User: What surface does this 81-residue minibinder cover on the FeoC domain-containing HTH-type transcriptional regulator from Sutterella sp. AM11-39?

Target: MSLLMDIQDYLRRYGTATQPELAQQFRTTFEMVEMVAETLRTKGKVRFTKVLPACASGACSGSCAQTPKHDEGKRVPVRVYEWIGTKP

Starting binder: SDEEAHRRYLRIISRMLPDAAPKEKLEIARGLFKVALSGDKKGLRKARRPLRRIAKKKPGLSRSVDQIAELLADVAADNNQ

Computed backbone of the complex, before any changes:
Amino acid sequence: MSLLMDIQDYLRRYGTATQPELAQQFRTTFEMVEMVAETLRTKGKVRFTKVLPACASGACSGSCAQTPKHDEGKRVPVRVYEWIGTKP
Amino acid sequence: SDEEAHRRYLRIISRMLPDAAPKEKLEIARGLFKVALSGDKKGLRKARRPLRRIAKKKPGLSRSVDQIAELLADVAADNNQ
């Protein structure tokens, strides 16, 4: 129904989600996702972390010592939102 | 922290409403923070006034204004539950 409730329910159900994931899921912008997430963080329901893309999936079957380079050695972290509020 | 949350809201508002006056951006960010923290109806009113002014003066920002106003209303409603 509302974007706030949709993202809140999604995070409560799945525990975590990335910023691009939420933007795609609810067909909205990174700015709107960030605004909703900041609201949830202010209410104490969500915390923020950052994850580098090379280890985001947990599919690394060894160390992540060699991280894929982006833009000549720059890595772009992905913002992850973690539900820390009441369970569903 | 409160200061950190206010800065984050202001950053987002600045990206969504780039042509808005700095004073209006600050009012909106403060209103969002107050509504998020406590559901304060004064915070909602304080944010809606500059949003209406921006939409009137700059019709190209009407979509962004509508999105922010909708979120404000949703946050206020959530806090009253």
């Amino acid at each position: 129904m509302s974007l706030l409730m949709d993202i809140q329910d999604y995070l409560r159900r799945y525990g975590t989600a990335t910023q691009p994931e939420l933007a795609q899921q609810f067909r909205t912008t990174f700015e709107m996702v960030e605004m909703v997430a900041e609201t949830l963080r202010t209410k104490g329901k969500v915390r923020f972390t950052k994850v580098l893309p090379a280890c985001a999936s947990g599919a690394c079957s060894g160390s992540c010592a060699q991280t894929p380079k982006h833009d000549e050695g720059k890595r772009v972290p992905v913002r992850v939102y973690e539900w820390i509020g009441t369970k569903p | 922290s409160d200061e950190e949350a206010h800065r984050r809201y202001l950053r987002i508002i600045s990206r969504m409403l780039p042509d808005a006056a700095p004073k209006e951006k600050l009012e909106i960010a403060r209103g969002l923070f107050k509504v998020a923290l406590s559901g304060d109806k004064k915070g909602l009113r304080k944010a809606r006034r500059p949003l209406r002014r921006i939409a009137k003066k700059k019709p190209g920002l009407s979509r962004s204004v509508d999105q922010i106003a909708e979120l404000l209303a949703d946050v206020a409603a959530d806090n009253n539950q």

Expert: Mainly one helix of the target, from Glu31 to Lys43. Its Met32, Met35 and Val36 form a greasy patch, flanked by acidic Glu31, Glu34 and Glu38 and followed by Thr39, Thr42 and Lys43. The binder meets it with helices 1, 2 and 4. All structures and binding changes here are computed, not measured.

User: What is the predicted effect of the binder edits Q67L+D74E?

Expert: None. Binder position 67 touches the target's Met32 either way. The longer Glu74, also on helix 4, adds hydrogen bonds to the backbone of target Leu3 and Leu4, without evident benefit. The start remains the working design.

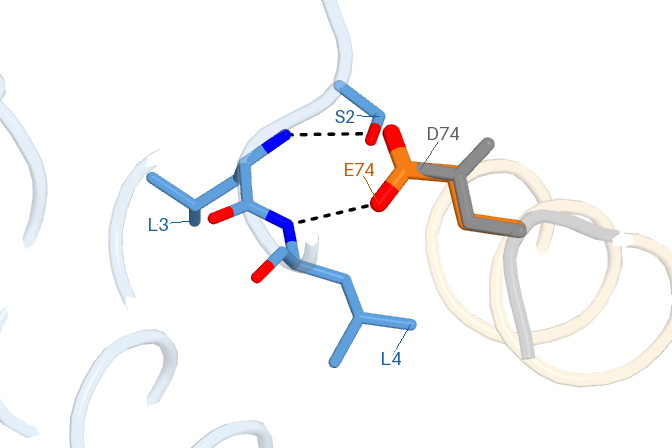
D74E beside target Ser2, Leu3 and Leu4, with the old side chain gray, the new one orange and the target blue. These views use one predicted model apiece and draw its polar contacts as dashes; only those that persist from model to model count as bonds in the text.

User: Which way would R8L+A36L move binding?

Expert: Downward, as modelled. Replacing the binder's Arg8 on helix 1 removes a salt bridge to target Glu38 and contact with Phe48. On helix 2, Leu36 reaches the target's Lys43, but binder Phe33 and Leu37 lose target Thr42, perhaps displaced by the added bulk.

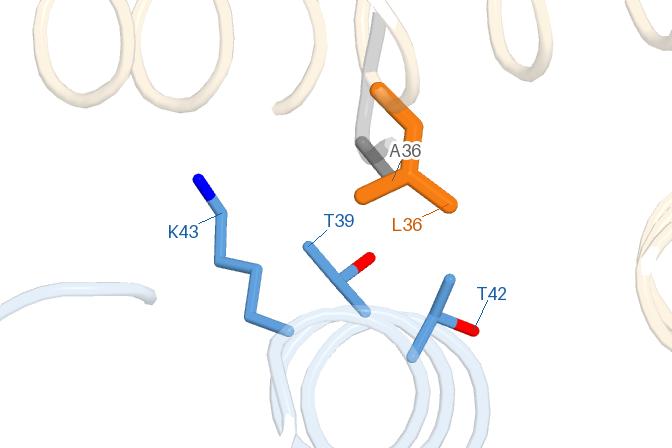
A36L with target Thr39, Thr42 and Lys43.

User: Is Y9L+F33L better, worse or equivalent?

Expert: A better binder by prediction, and the new working design. On helix 1, Leu9 keeps target Glu38 but gives up the tyrosine's contact with Met35 and hydrogen bonds to Thr39. On helix 2, Leu33 only grazes target Thr42. The binder's Leu71 gains target Met32, but these mostly lost contacts don't explain the improvement.

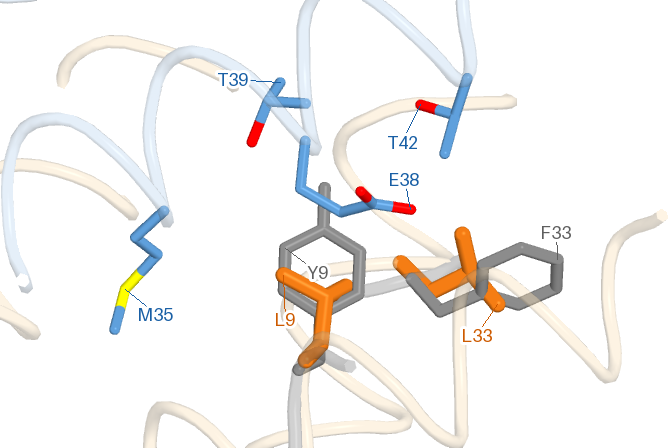
Y9L+F33L with target Met35, Glu38, Thr39 and Thr42.

User: Would L9I+I12N be expected to raise or lower binding?

Expert: Neither, most likely, so it isn't kept. Binder Ile9 still meets target Glu38, and Asn12 covers target Glu31, Glu34 and Met35 as isoleucine does. This partly polar spot seems to accept a compact amide.

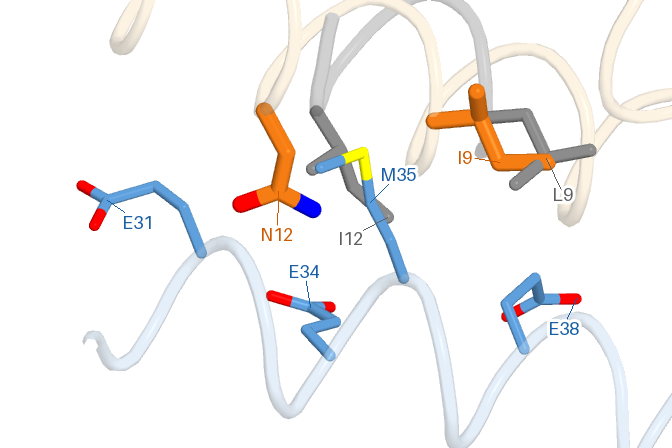
L9I+I12N with target Glu31, Glu34, Met35 and Glu38.

User: Good or bad for binding: I12V+L71V?

Expert: Neither, the prediction says, and the working design stands. Both smaller side chains keep their partners, with binder Val71 on helix 4 still against the target's Met32, Met35 and Val36. A modest trim that stays hydrophobic appears tolerable.

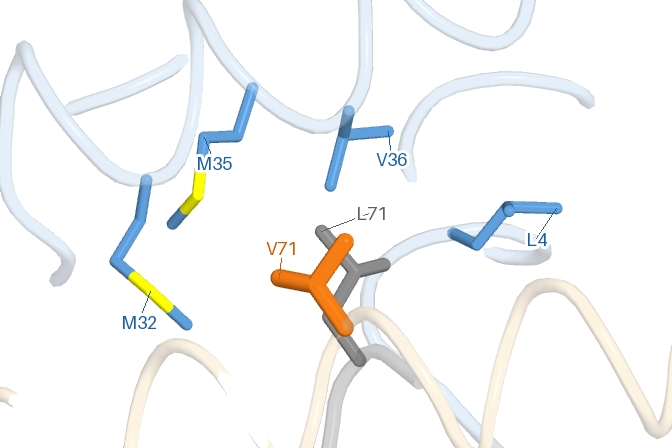
L71V with target Leu4, Met32, Met35 and Val36.

User: How would you sum up I13F+L71I?

Expert: A large predicted decline. The complex can't be placed reliably, so the new contacts are unknown. Binder Ile13 only brushes target Met35, and a ring there may crowd the binder's own helices. Ile71 could contribute, though similarly branched valine is tolerated.

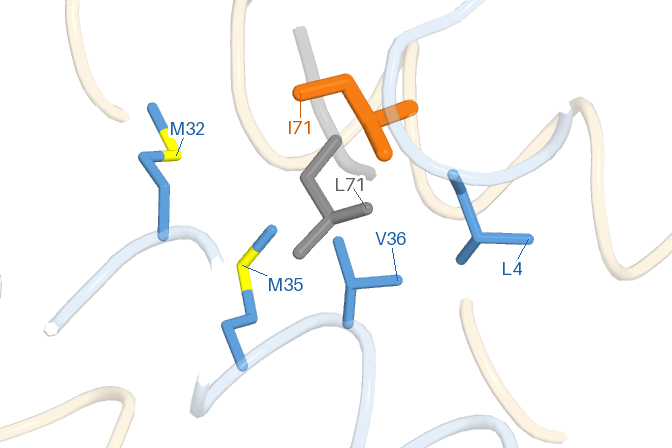
L71I with target Leu4, Met32, Met35 and Val36.

User: In what direction does I12F+L71E take binding?

Expert: Far downward in the prediction, with no trustworthy pose. Binder Glu71 would put a charge against the target's greasy Met32, Met35 and Val36, while Phe12 would add bulk beside the same Met35. Either could be responsible.

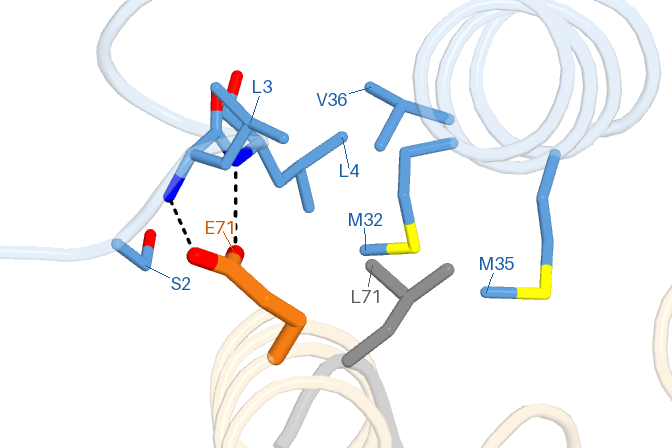
L71E with target Ser2, Leu3, Leu4, Met32, Met35 and Val36.

User: How does L9A+A36N compare with the working design?

Expert: It is a much worse binder, as computed. Binder Ala9 is too short to hold target Glu38. Asn36 trades alanine's backbone hydrogen bond to target Lys43 for one to Thr39, and also touches Thr42. Burying an amide there may cost more than it returns, though the edits aren't separated.

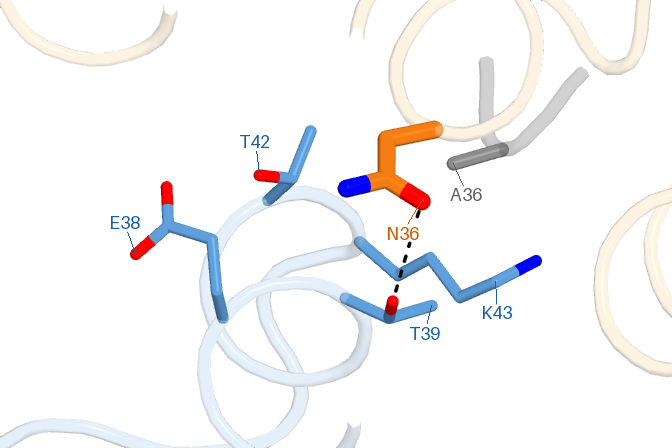
A36N with target Glu38, Thr39, Thr42 and Lys43.

User: Should L32M+L71S raise or lower binding?

Expert: Lower it, the model suggests. The binder's Met32 on helix 2 keeps target Met35 and adds Thr39. However, small, polar Ser71 loses the target's Met32 and Val36, plausibly leaving the greasy patch poorly covered.

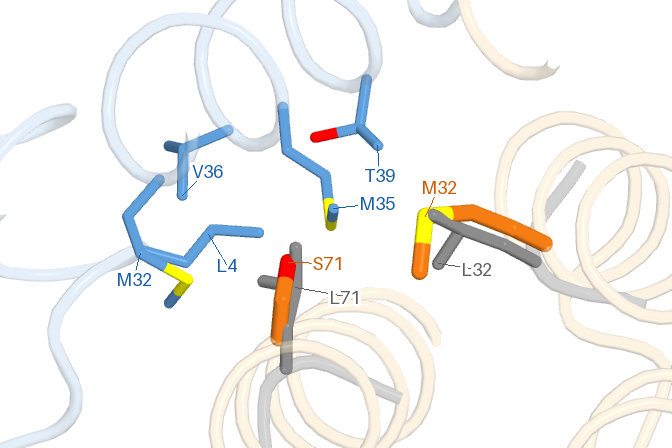
L32M+L71S with target Leu4, Met32, Met35, Val36 and Thr39.

User: Is I68A+N79D good or bad?

Expert: Very bad by prediction, and no dependable pose emerges. On helix 4, Ile68 rests against target Met35 and Asn79 hydrogen-bonds to target Lys43. Aspartate could in principle pair with lysine, so a cavity left by Ala68 is the likelier, though unproven, cause.

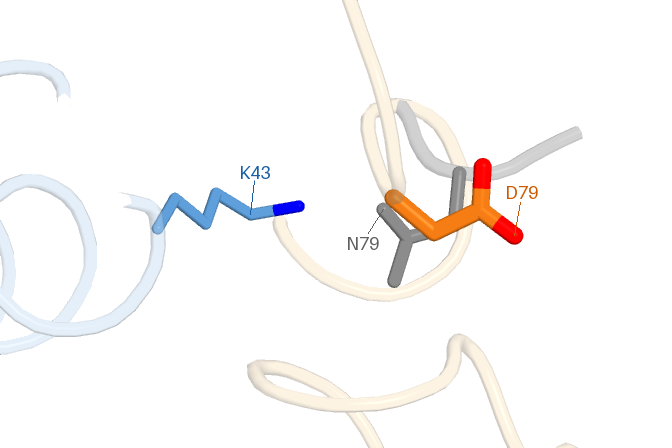
N79D with target Lys43.

User: What is the consequence of L37M+V75I?

Expert: None is predicted, so the working design stays. Binder Met37 meets target Thr42 and binder Ile75 meets target Thr39, just as their predecessors do. Both sites seem to accept a similar hydrophobic side chain.

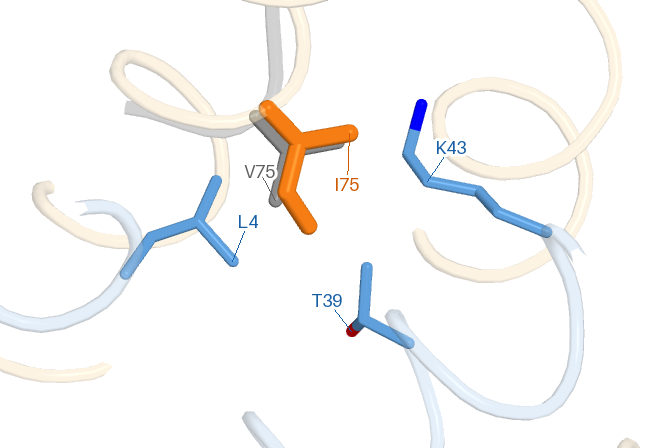
V75I with target Leu4, Thr39 and Lys43.

User: Where would L9Y+A76Y move binding?

Expert: Upward, as modelled, and this becomes the working design. The binder's restored Tyr9 regains target Met35 and hydrogen-bonds to the side chain and backbone of Thr39, suiting a spot where greasy and polar surfaces meet. Tyr76 on helix 4 has no lasting target contact but could help indirectly, so neither edit gets sole credit.

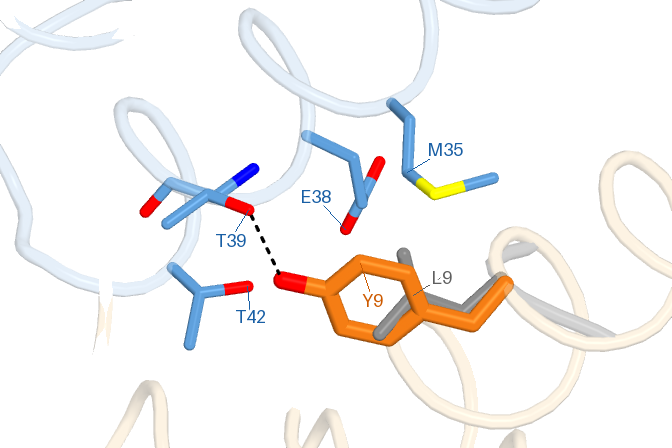
L9Y with target Met35, Glu38, Thr39 and Thr42.

User: Better, worse or equivalent: A5S+Y9L?

Expert: Equivalent in the prediction, and not carried forward. On helix 1, Ser5 hydrogen-bonds to the target's Glu38, Arg41 and Thr42, which alanine only skims. Binder Leu9 again forfeits target Met35 and Thr39. The changes may cancel, or the tyrosine may matter little.

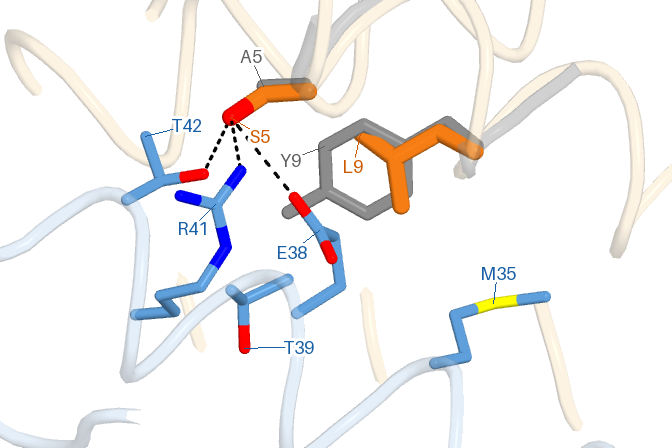
A5S+Y9L with target Met35, Glu38, Thr39, Arg41 and Thr42.

User: Would you expect R15N+N79F to raise or lower binding?

Expert: Lower it, most likely. On helix 1, short, neutral Asn15 loses arginine's salt bridge to target Glu34 and hardly reaches Glu31. Binder Phe79 cannot keep the hydrogen bond to target Lys43. Polar links thus vanish at both ends of the site.

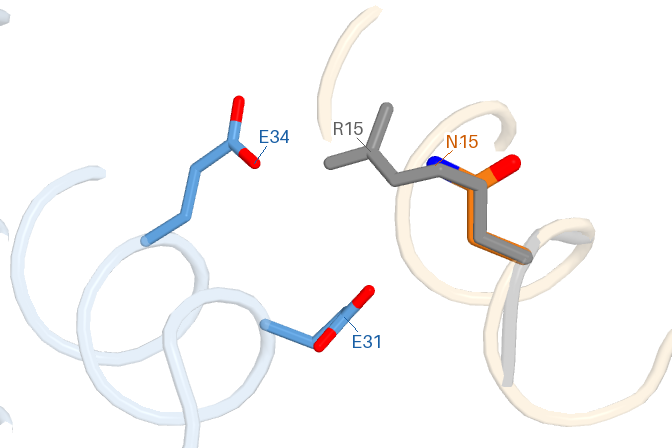
R15N with target Glu31 and Glu34.

User: Good or bad: R8P+I12F?

Expert: Bad, by a large predicted margin. Binder Pro8 loses the salt bridge to target Glu38 and contact with Phe48, and proline tends to distort helices. Binder Phe12 loses target Glu34, while Tyr9 shifts its hydrogen bonds from target Thr39 to Glu38 and Thr42, suggesting that helix 1 sits differently.

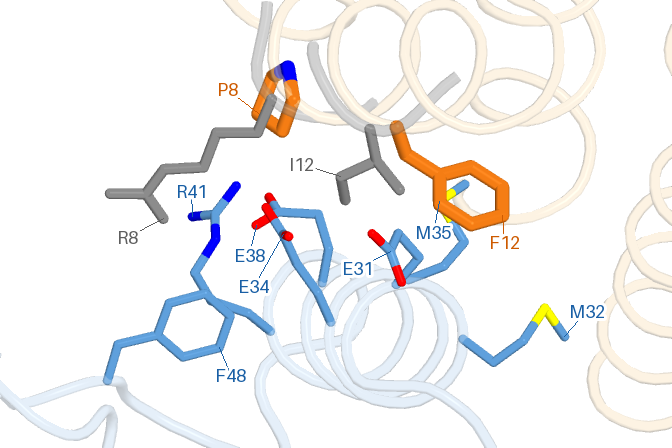
R8P+I12F with target Glu31, Met32, Glu34, Met35, Glu38, Arg41 and Phe48.

User: What is the verdict on V65A+N79T?

Expert: Improvement, as computed, making it the working design. Binder Thr79 hydrogen-bonds to target Lys43 just as asparagine does, and position 65, also on helix 4, stays off the target either way. The contacts don't account for the gain, though alanine's liking for helices might contribute.

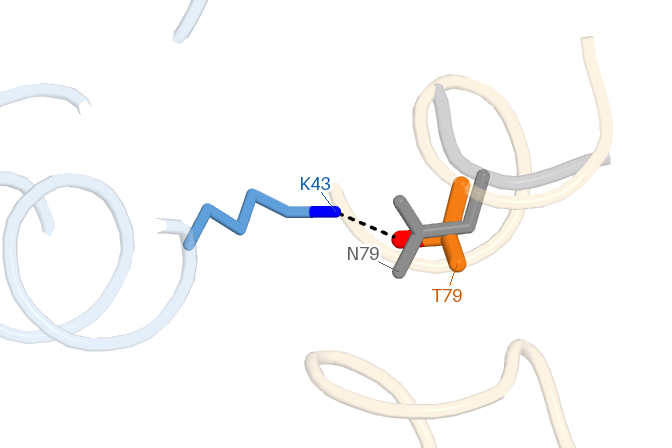
N79T with target Lys43.

User: Which way does D74F+V75S shift binding?

Expert: Downward, in the model. Binder Phe74 touches target Ser2 as aspartate does, finding no new partner for its ring. Binder Ser75 gains a backbone hydrogen bond with target Lys43 but loses valine's contact with Thr39, and Leu71 slips off target Met32. Thinner hydrophobic cover may be the cost.

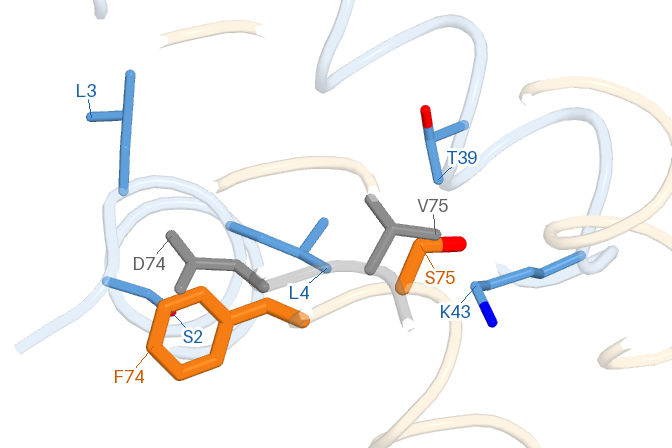
D74F+V75S with target Ser2, Leu3, Leu4, Thr39 and Lys43.

User: Does E4V+I12E make a better, worse or equivalent binder?

Expert: A far worse one by prediction, with no reliable placement. Binder Glu4 has no steady target contact to lose, whereas Glu12 would face the target's Glu31 and Glu34. Since neutral asparagine is tolerated there, charge repulsion is a reasonable inference.

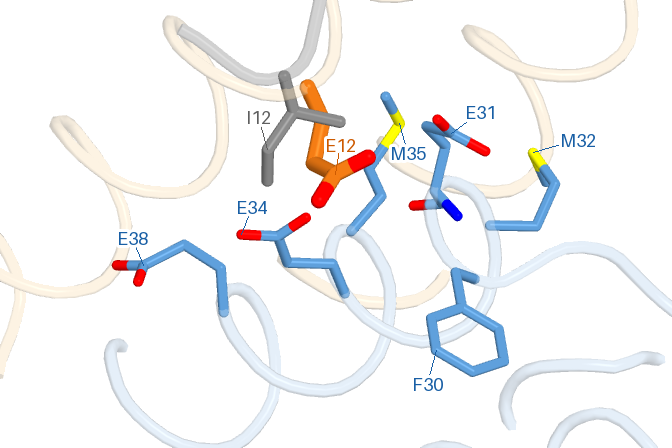
I12E, laid onto the earlier design's pose, with target Phe30, Glu31, Met32, Glu34, Met35 and Glu38.

User: Which design comes out best, and what does this target want?

Expert: The one carrying F33L+V65A+A76Y+N79T, with Tyr9 restored. Its modelled interface is confident, and it is predicted to bind far better than the start.

Final binder: SDEEAHRRYLRIISRMLPDAAPKEKLEIARGLLKVALSGDKKGLRKARRPLRRIAKKKPGLSRSADQIAELLADVYADTNQ

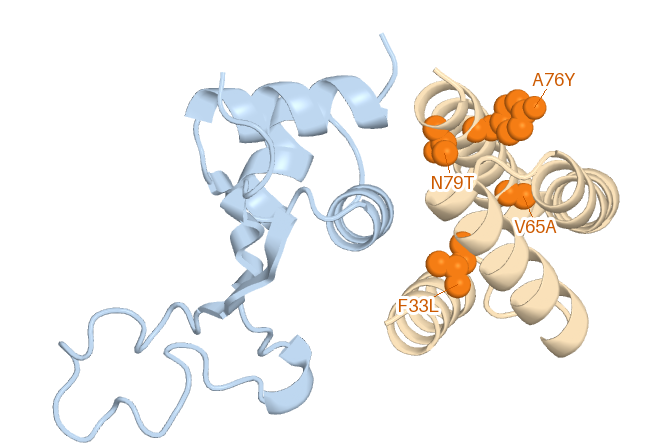
The whole final complex, with the target pale blue, the binder pale orange and side chains that differ from the start as orange spheres.

The predictions favor hydrophobic cover of the target's Met32, Met35 and Val36, with leucine or valine at binder position 71, supported by Met16, Leu32 and Ile68. They favor a compact, uncharged residue at binder position 12, and Arg8 and Arg15 facing target Glu38 and Glu34. Around the target's Thr39, Thr42 and Lys43, they favor a small binder Ala36, hydrophobic residues at 37 and 75, and a small hydrogen-bonding residue such as threonine at 79. Binder position 9 accepts tyrosine or leucine.

Because the edits come in pairs, individual blame is uncertain. Still, the predictions argue against a ring or an acid at binder position 12, a ring at 13, polar residues at 71 or 75, larger ones at 36, alanine at 9 or 68, and losing either arginine, especially to proline.